Editing a nanobody against a Campylobacter DUF7768 domain-containing protein

Target sequence: MAKLVFVSTPYASIKCKDRDKNYIAKNIALEACHQVRLNGYEPISPVLAWMDVYSELEREKVMKNCEELMRACRYYYFYPCEFSQNSKGMAYERKIARELGVTELKFSIFD

Starting nanobody (VHH): QVQLQESGGGLVQPGGSLRLSCAASGTTFRMRFTGWYRQAPGKERELVASINLLDALYYAESVEGRFTISRDNVKNTLYLQMNSLKPEDTAMYYCRDFIRGSWGQGTQVTVSS

The two are predicted to dock like this:
Amino acid sequence: MAKLVFVSTPYASIKCKDRDKNYIAKNIALEACHQVRLNGYEPISPVLAWMDVYSELEREKVMKNCEELMRACRYYYFYPCEFSQNSKGMAYERKIARELGVTELKFSIFD
Amino acid sequence: QVQLQESGGGLVQPGGSLRLSCAASGTTFRMRFTGWYRQAPGKERELVASINLLDALYYAESVEGRFTISRDNVKNTLYLQMNSLKPEDTAMYYCRDFIRGSWGQGTQVTVSS
Repeated sequence: MAKLVFVSTPYASIKCKDRDKNYIAKNIALEACHQVRLNGYEPISPVLAWMDVYSELEREKVMKNCEELMRACRYYYFYPCEFSQNSKGMAYERKIARELGVTELKFSIFD
Repeated sequence: QVQLQESGGGLVQPGGSLRLSCAASGTTFRMRFTGWYRQAPGKERELVASINLLDALYYAESVEGRFTISRDNVKNTLYLQMNSLKPEDTAMYYCRDFIRGSWGQGTQVTVSS
């Protein structure tokens, strides 16, 4: 059974200098993907896939890509970190997942 | 609630060494994406070194080759070994957990002749 999981992590809501933002965003995405793997699922992260591929001016293309990716995933994972609460991108991804009937996975990140 | 506590700062002569520690308390968690920042008087905090969940290391150019970050997962403690210290390394040093956004209170490092 395919266990592909859309891994939703923050990017724009990370409050810091631009150089550190990309570095922090990538490593949060890596951590979230690690949690998905530890729980027996297969992660796919839009941040890791497209952050260095598309510019800010190509935001609509990335949003379309995220919707297409969500259609291909059985699950999605909203990663609960400091920056997630105010992330407009993560909120949009959750909305798309609900519209498409994609199941949200929740893991404890304590331990 | 997670609390981070730095220690190991002090006054040292140029060329000297110090080892900083950052211990986590309050609840059990692993430091998977963590690092050290520093803030000199009148300057913004800057990232000095970090280590991610896969033990990949990052160093600021100004400290590479002189500082070594490491992690002891058994003690849940982050370290920064600082060698060949220079006056420009004088700053308050802070430990950070990037996942929860937690900061320690800081430990002062002063390098003066």

The site centres on a helical stretch of the target that presents Tyr23, Ile24, Asn27, Leu30, Glu31 and His34, with Lys17, Tyr79, Glu82 and Phe110 around it. The nanobody meets it with all three CDR loops and part of its framework. Residues are numbered sequentially along each chain, not by an antibody scheme.

Every structure and outcome here is computed, and nothing has been measured. All edits are to the nanobody, and each mutant is compared with the parent, the best design up to that point.

1. Problem: What does S50L do in CDR2? Solution: The mutant comes out level in the prediction, and the parent stays. Ser50 hydrogen-bonds to target Tyr23, whereas leucine rests against it. The pose shifts, and among other changes framework Glu44 loses its salt bridge to target Lys17 while Tyr58 gains contact with target Arg19. Gains and losses appear to cancel.

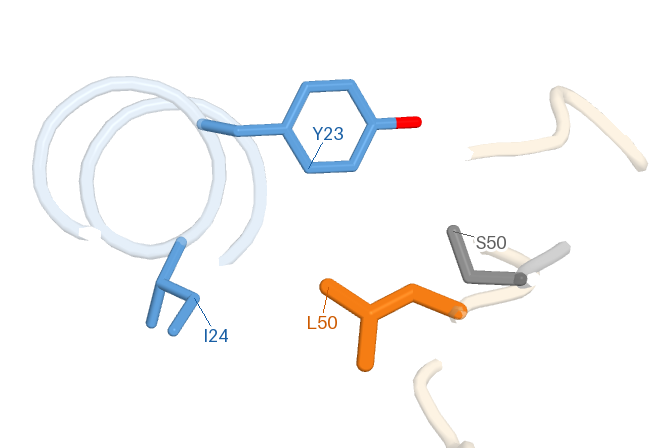
S50L beside target Tyr23 and Ile24, with the old side chain gray, the new one orange and target residues blue. Throughout, dashed lines are the polar contacts of just the one model drawn; the description keeps to bonds found in a majority of the models.

2. Problem: How does R100S in CDR3 fare? Solution: It comes out ahead in the prediction and becomes the parent. Arg100 lies against target Phe110, while serine only grazes target Glu82. The contacts do not explain the gain, though a long, flexible side chain may cost more to hold here than it returns.

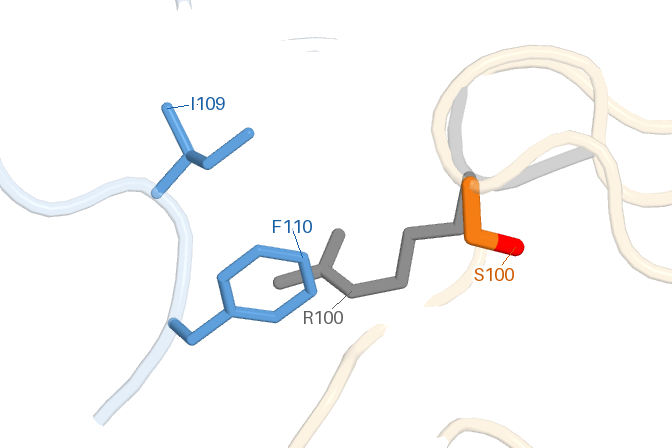
R100S with target Ile109 and Phe110.

3. Problem: What follows from G101M in CDR3? Solution: The prediction puts it behind, so Gly101 stays. Glycine's backbone hydrogen bond to target Glu82 gives way to methionine packing against target Glu82 and Phe83. Meanwhile Leu53 loses target Glu31, and Ile99 loses target Tyr79. The added bulk may unsettle the loops.

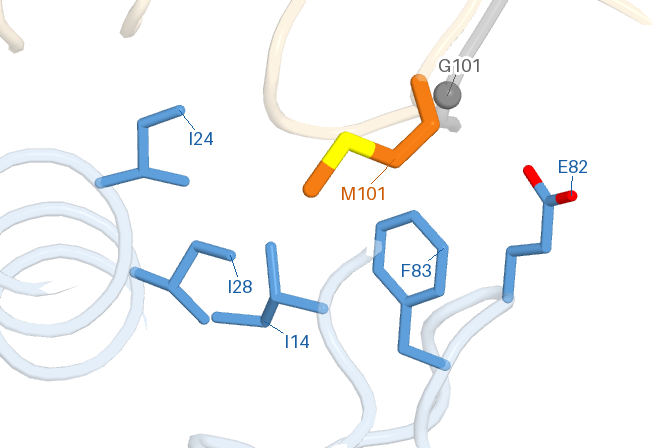
G101M with target Ile24, Ile28, Glu82 and Phe83.

4. Problem: What does L54Y+Y58K do in CDR2? Solution: The pair comes out ahead in the prediction, and both edits carry forward. Leu54 has no stable partner, whereas tyrosine brushes target His34 and Arg37. Lys58 lies against target Tyr23, as Tyr58 does. In CDR1, Phe29 gains target Ile109 and Arg30 forms a salt bridge with target Asp111, while Gly101 loses its hydrogen bond. Neither edit can be credited alone.

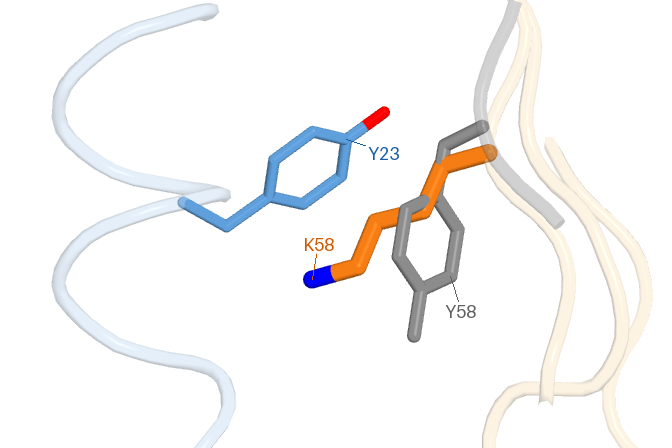
Y58K beside target Tyr23.

5. Problem: How does L53V in CDR2 compare? Solution: Valine comes out ahead in the prediction and is kept. It retains leucine's contacts with target Glu31 and His34 but gives up target Leu30. Tyr54 now packs against and hydrogen-bonds to target His34, suggesting that the shorter neighbour lets it settle. Arg32 gains target Ile109, while Phe29 and Arg30 lose their recent contacts.

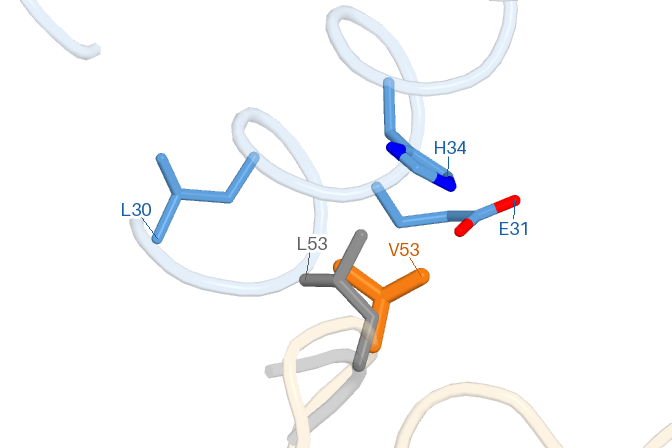
L53V with target Leu30, Glu31 and His34.

6. Problem: What is the effect of R32G in CDR1? Solution: This mutant falls behind in the prediction and is dropped. Arg32 forms a salt bridge with target Glu31, hydrogen-bonds to the backbone of target Ile109 and lies against both. Glycine hardly reaches Glu31, and Arg96 loses its hydrogen bond to the backbone of target Lys15. New contacts, from Phe33's backbone to target Glu31 and from Ile99 to target Ile28, apparently cannot compensate.

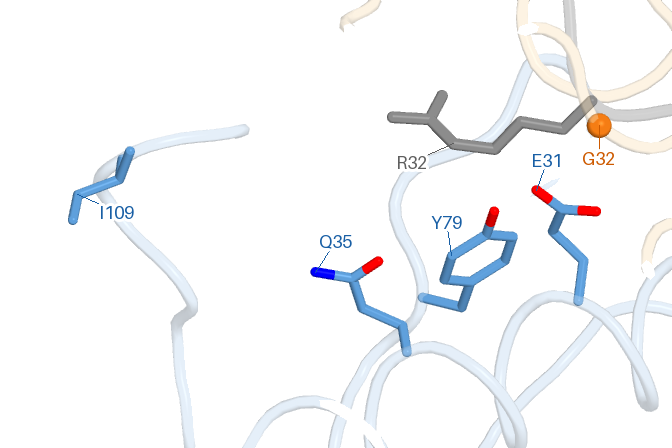
R32G with target Glu31, Gln35, Tyr79 and Ile109.

7. Problem: Where does I99V in CDR3 land? Solution: It lands behind in the prediction, and Ile99 remains. Both residues nestle against target Tyr79 and Cys81 and share a backbone hydrogen bond with target Glu82. The unchanged contacts leave the result unexplained, although isoleucine's extra carbon may fill the space better.

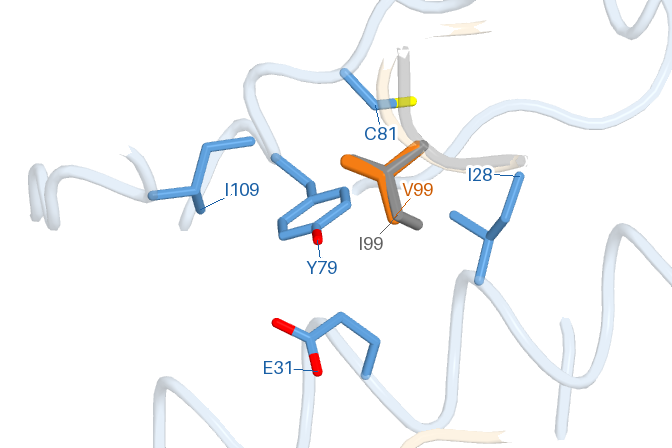
I99V with target Ile28, Glu31, Tyr79, Cys81 and Ile109.

8. Problem: What does N52Y+K58M do in CDR2? Solution: The pair comes out far behind in the prediction and is discarded. In the parent, Asn52 touches and hydrogen-bonds to target Asn27, and Lys58 lies along target Tyr23. The mutant has no reliable modelled placement, so its contacts cannot be read. A ring at 52 might crowd the helix, but either edit could be responsible.

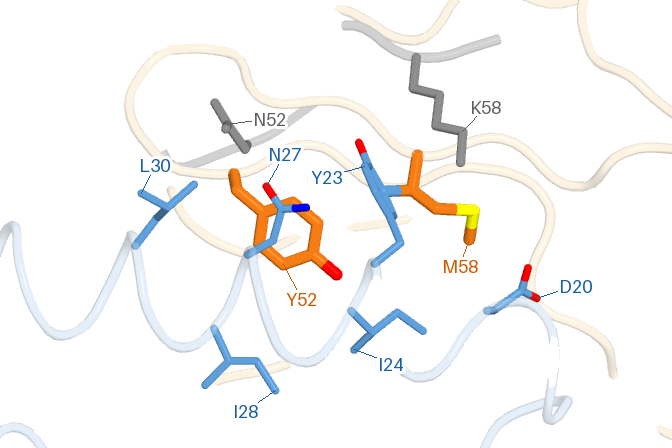
N52Y+K58M with target Asp20, Tyr23, Ile24, Asn27 and Leu30.

9. Problem: How does Y54H in CDR2 fare? Solution: The prediction shows a tie, so Tyr54 stays. Tyrosine contacts target Leu30 and His34 and hydrogen-bonds to the latter, while histidine keeps only the packing against His34. A ring beside that residue may be enough.

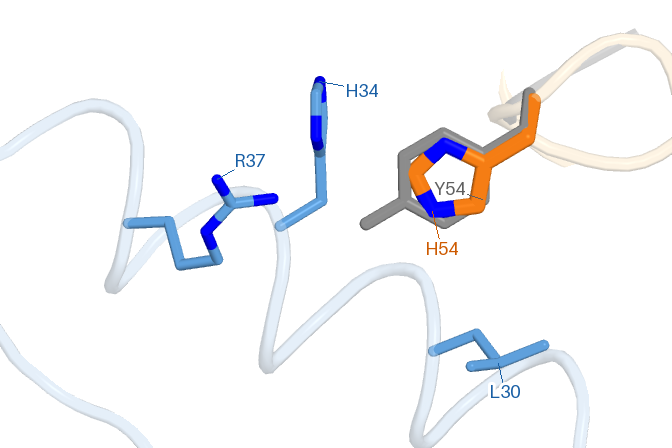
Y54H with target Leu30, His34 and Arg37.

10. Problem: What happens with S50R in CDR2? Solution: Arginine comes out far behind in the prediction, and Ser50 is retained. Serine hydrogen-bonds to target Tyr23, but the mutant cannot be placed with confidence. Since leucine is tolerated without that bond, arginine's length or charge is the likelier problem.

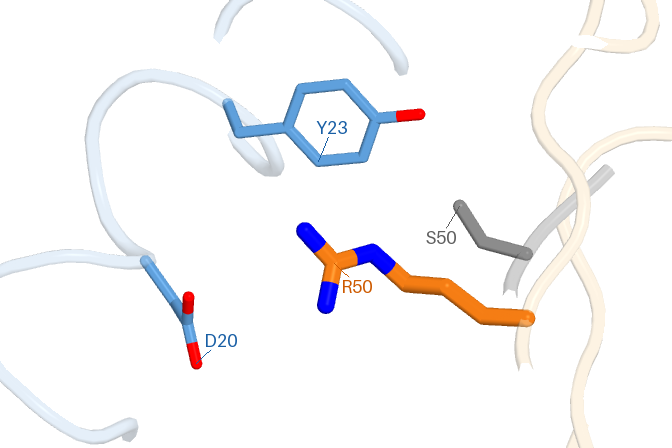
S50R with target Asp20 and Tyr23.

11. Problem: How does R32L in CDR1 compare? Solution: The prediction leaves it far behind, and Arg32 stays. Leucine still touches target Glu31 but loses the salt bridge and all contact with target Ile109. Together with the glycine result, this suggests that the position needs arginine's reach and charged tip. The contacts do not show why leucine suffers more than glycine.

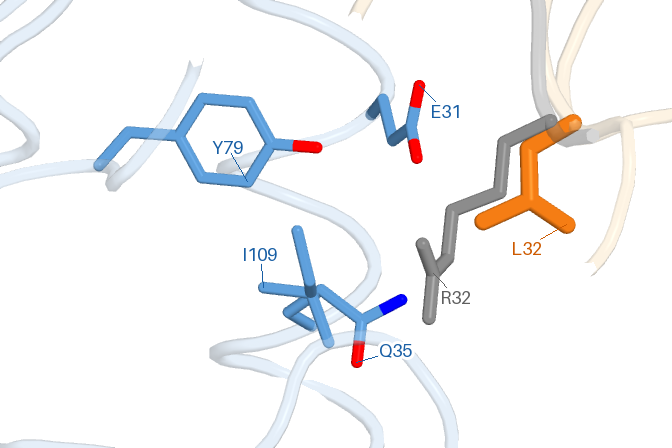
R32L with target Glu31, Gln35, Tyr79 and Ile109.

12. Problem: What does F98M do in CDR3? Solution: It ends far behind in the prediction and is not kept. Phe98 rests on target Ile24, whereas methionine finds no lasting partner. CDR1 also rearranges: Thr28, Phe29 and Arg32 lose packing with target Asp111, Phe110 and Glu31 respectively, despite gains for Met31, Phe33 and, in CDR2, Val53. The rigid ring may both cover Ile24 and brace the loops.

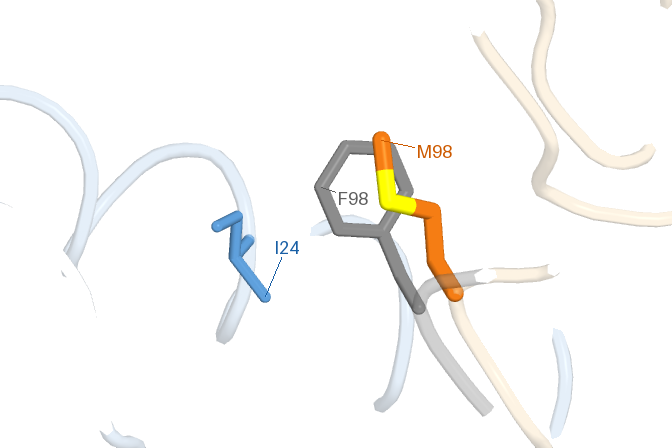
F98M beside target Ile24.

13. Problem: What does G101M in CDR3 do in the current parent? Solution: Here it comes out far behind in the prediction, so glycine remains. Methionine turns a light touch on target Glu82 and Phe83 into packing, and Phe29 and Arg30 regain target Ile109 and Asp111. However, Ile99 loses target Cys81 and its backbone bond to target Glu82, and Arg96 loses target Lys15. The side chain seems to displace CDR3.

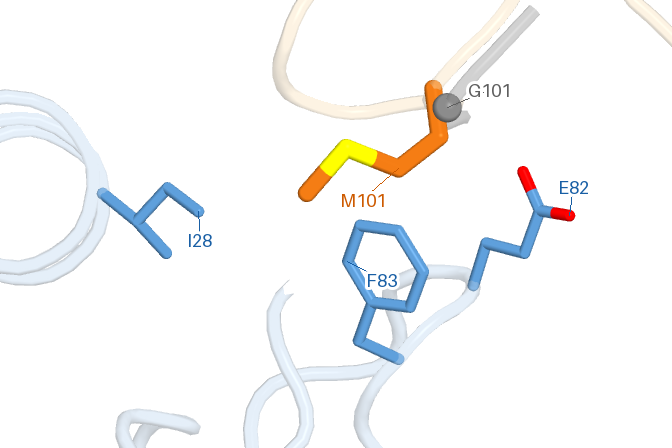
G101M with target Ile28, Glu82 and Phe83.

14. Problem: How does S100K in CDR3 fare? Solution: Lysine comes out behind in the prediction, leaving the parent unchanged. Serine skims target Glu82, while lysine reaches target Phe110, as arginine does. Both long, positive residues trail serine, so reaching Phe110 this way appears not to pay.

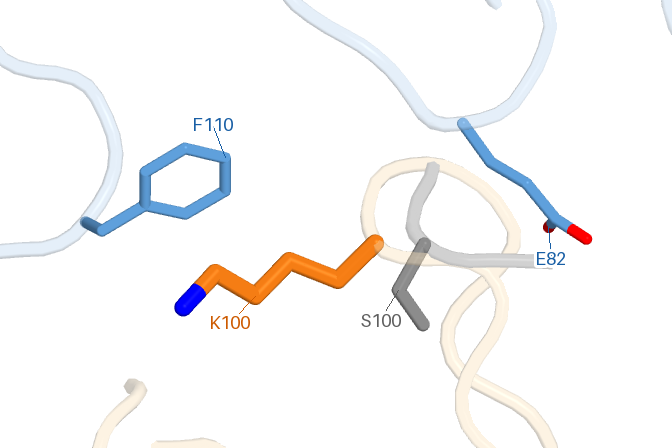
S100K with target Glu82 and Phe110.

15. Problem: What follows from F29S in CDR1? Solution: Mutant and parent come out about even in the prediction, and Phe29 stays. Its ring lies against target Phe110, whereas serine just brushes target Asp111, which Thr28 no longer packs against. This aromatic contact seems dispensable.

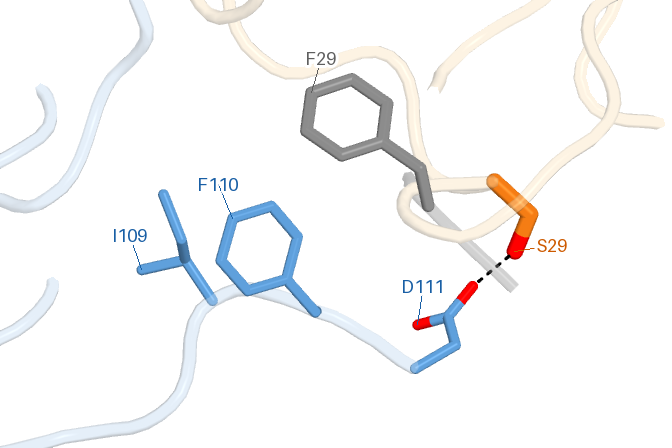
F29S with target Ile109, Phe110 and Asp111.

16. Problem: What is the effect of T28G in CDR1? Solution: The mutant comes out ahead in the prediction and becomes the parent. Threonine touches target Asp111 and hydrogen-bonds to its backbone, while glycine bonds to it backbone to backbone. Glycine's flexibility may let the two main chains meet more comfortably.

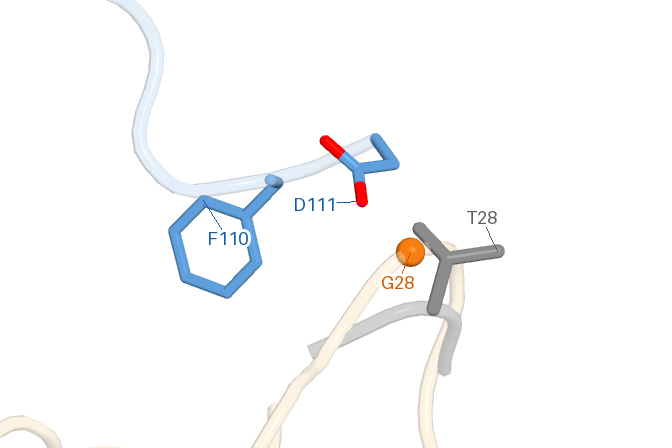
T28G with target Phe110 and Asp111.

17. Problem: How does G101P in CDR3 compare? Solution: Proline finishes far behind in the prediction and is dropped. It presses against target Glu82 and Phe83, which glycine only grazes, but framework Leu47 loses target Tyr23 and Arg96 loses target Lys15. As with methionine, closer local contact accompanies losses elsewhere, suggesting a need for glycine's small size or backbone freedom.

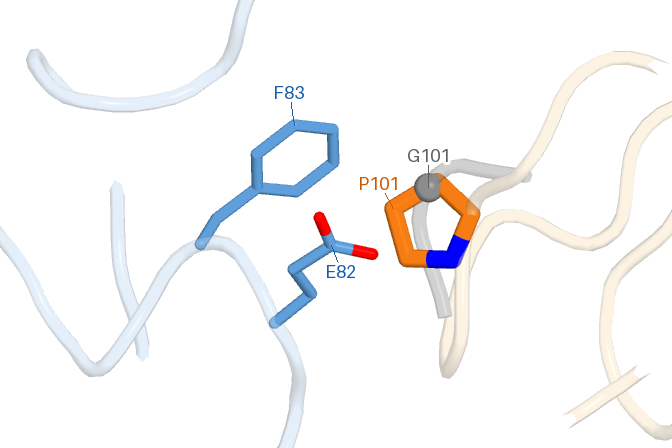
G101P with target Glu82 and Phe83.

18. Problem: What does N52M+K58I do in CDR2? Solution: The prediction puts the pair far behind, and the parent stands. No dependable pose emerges to compare with Asn52's hydrogen bond to target Asn27 or Lys58's contact with target Tyr23. Both paired changes at these positions replace polar residues with more hydrophobic ones, but neither shows which position matters.

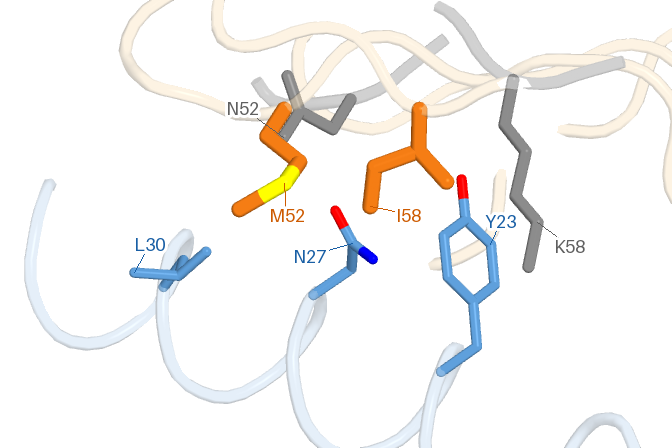
N52M+K58I with target Tyr23, Asn27 and Leu30.

The best design overall is mutant 16, which carries T28G+L53V+L54Y+Y58K+R100S. It comes out far ahead of the start in the prediction, with a confidently modelled interface.

Final nanobody: QVQLQESGGGLVQPGGSLRLSCAASGTGFRMRFTGWYRQAPGKERELVASINVYDALKYAESVEGRFTISRDNVKNTLYLQMNSLKPEDTAMYYCRDFISGSWGQGTQVTVSS

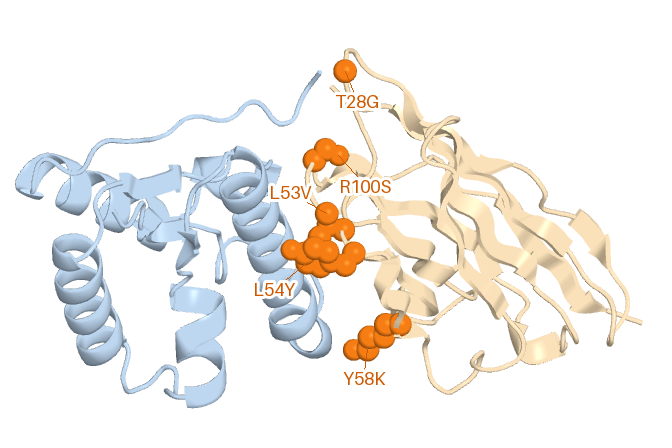
The whole final complex, with the target pale blue, the nanobody pale orange and side chains that differ from the start as orange spheres.

Against this target, the predictions favor a binder with arginine at 32 to bridge target Glu31 and the Ile109 backbone, phenylalanine at 98 over target Ile24, and isoleucine at 99 against target Tyr79 and Cys81. Binder Phe33 also covers the central helix, and Glu44 pairs with target Lys17, though neither is tested by an edit.

Around these, the predictions favor small residues: glycine at binder positions 28 and 101, valine at 53 and serine at 100. Tyrosine or histidine at 54 suits target His34, serine or leucine at 50 suits target Tyr23, and position 29 accepts serine in place of its ring. Binder Asn52 and Lys58, facing target Asn27 and Tyr23, are best kept, although the evidence comes only from paired edits.

The changes predicted to hurt are replacing Arg32 or Phe98, shortening Ile99, putting arginine at 50 or a long positive residue at 100, putting methionine or proline at 101, and making 52 and 58 hydrophobic together.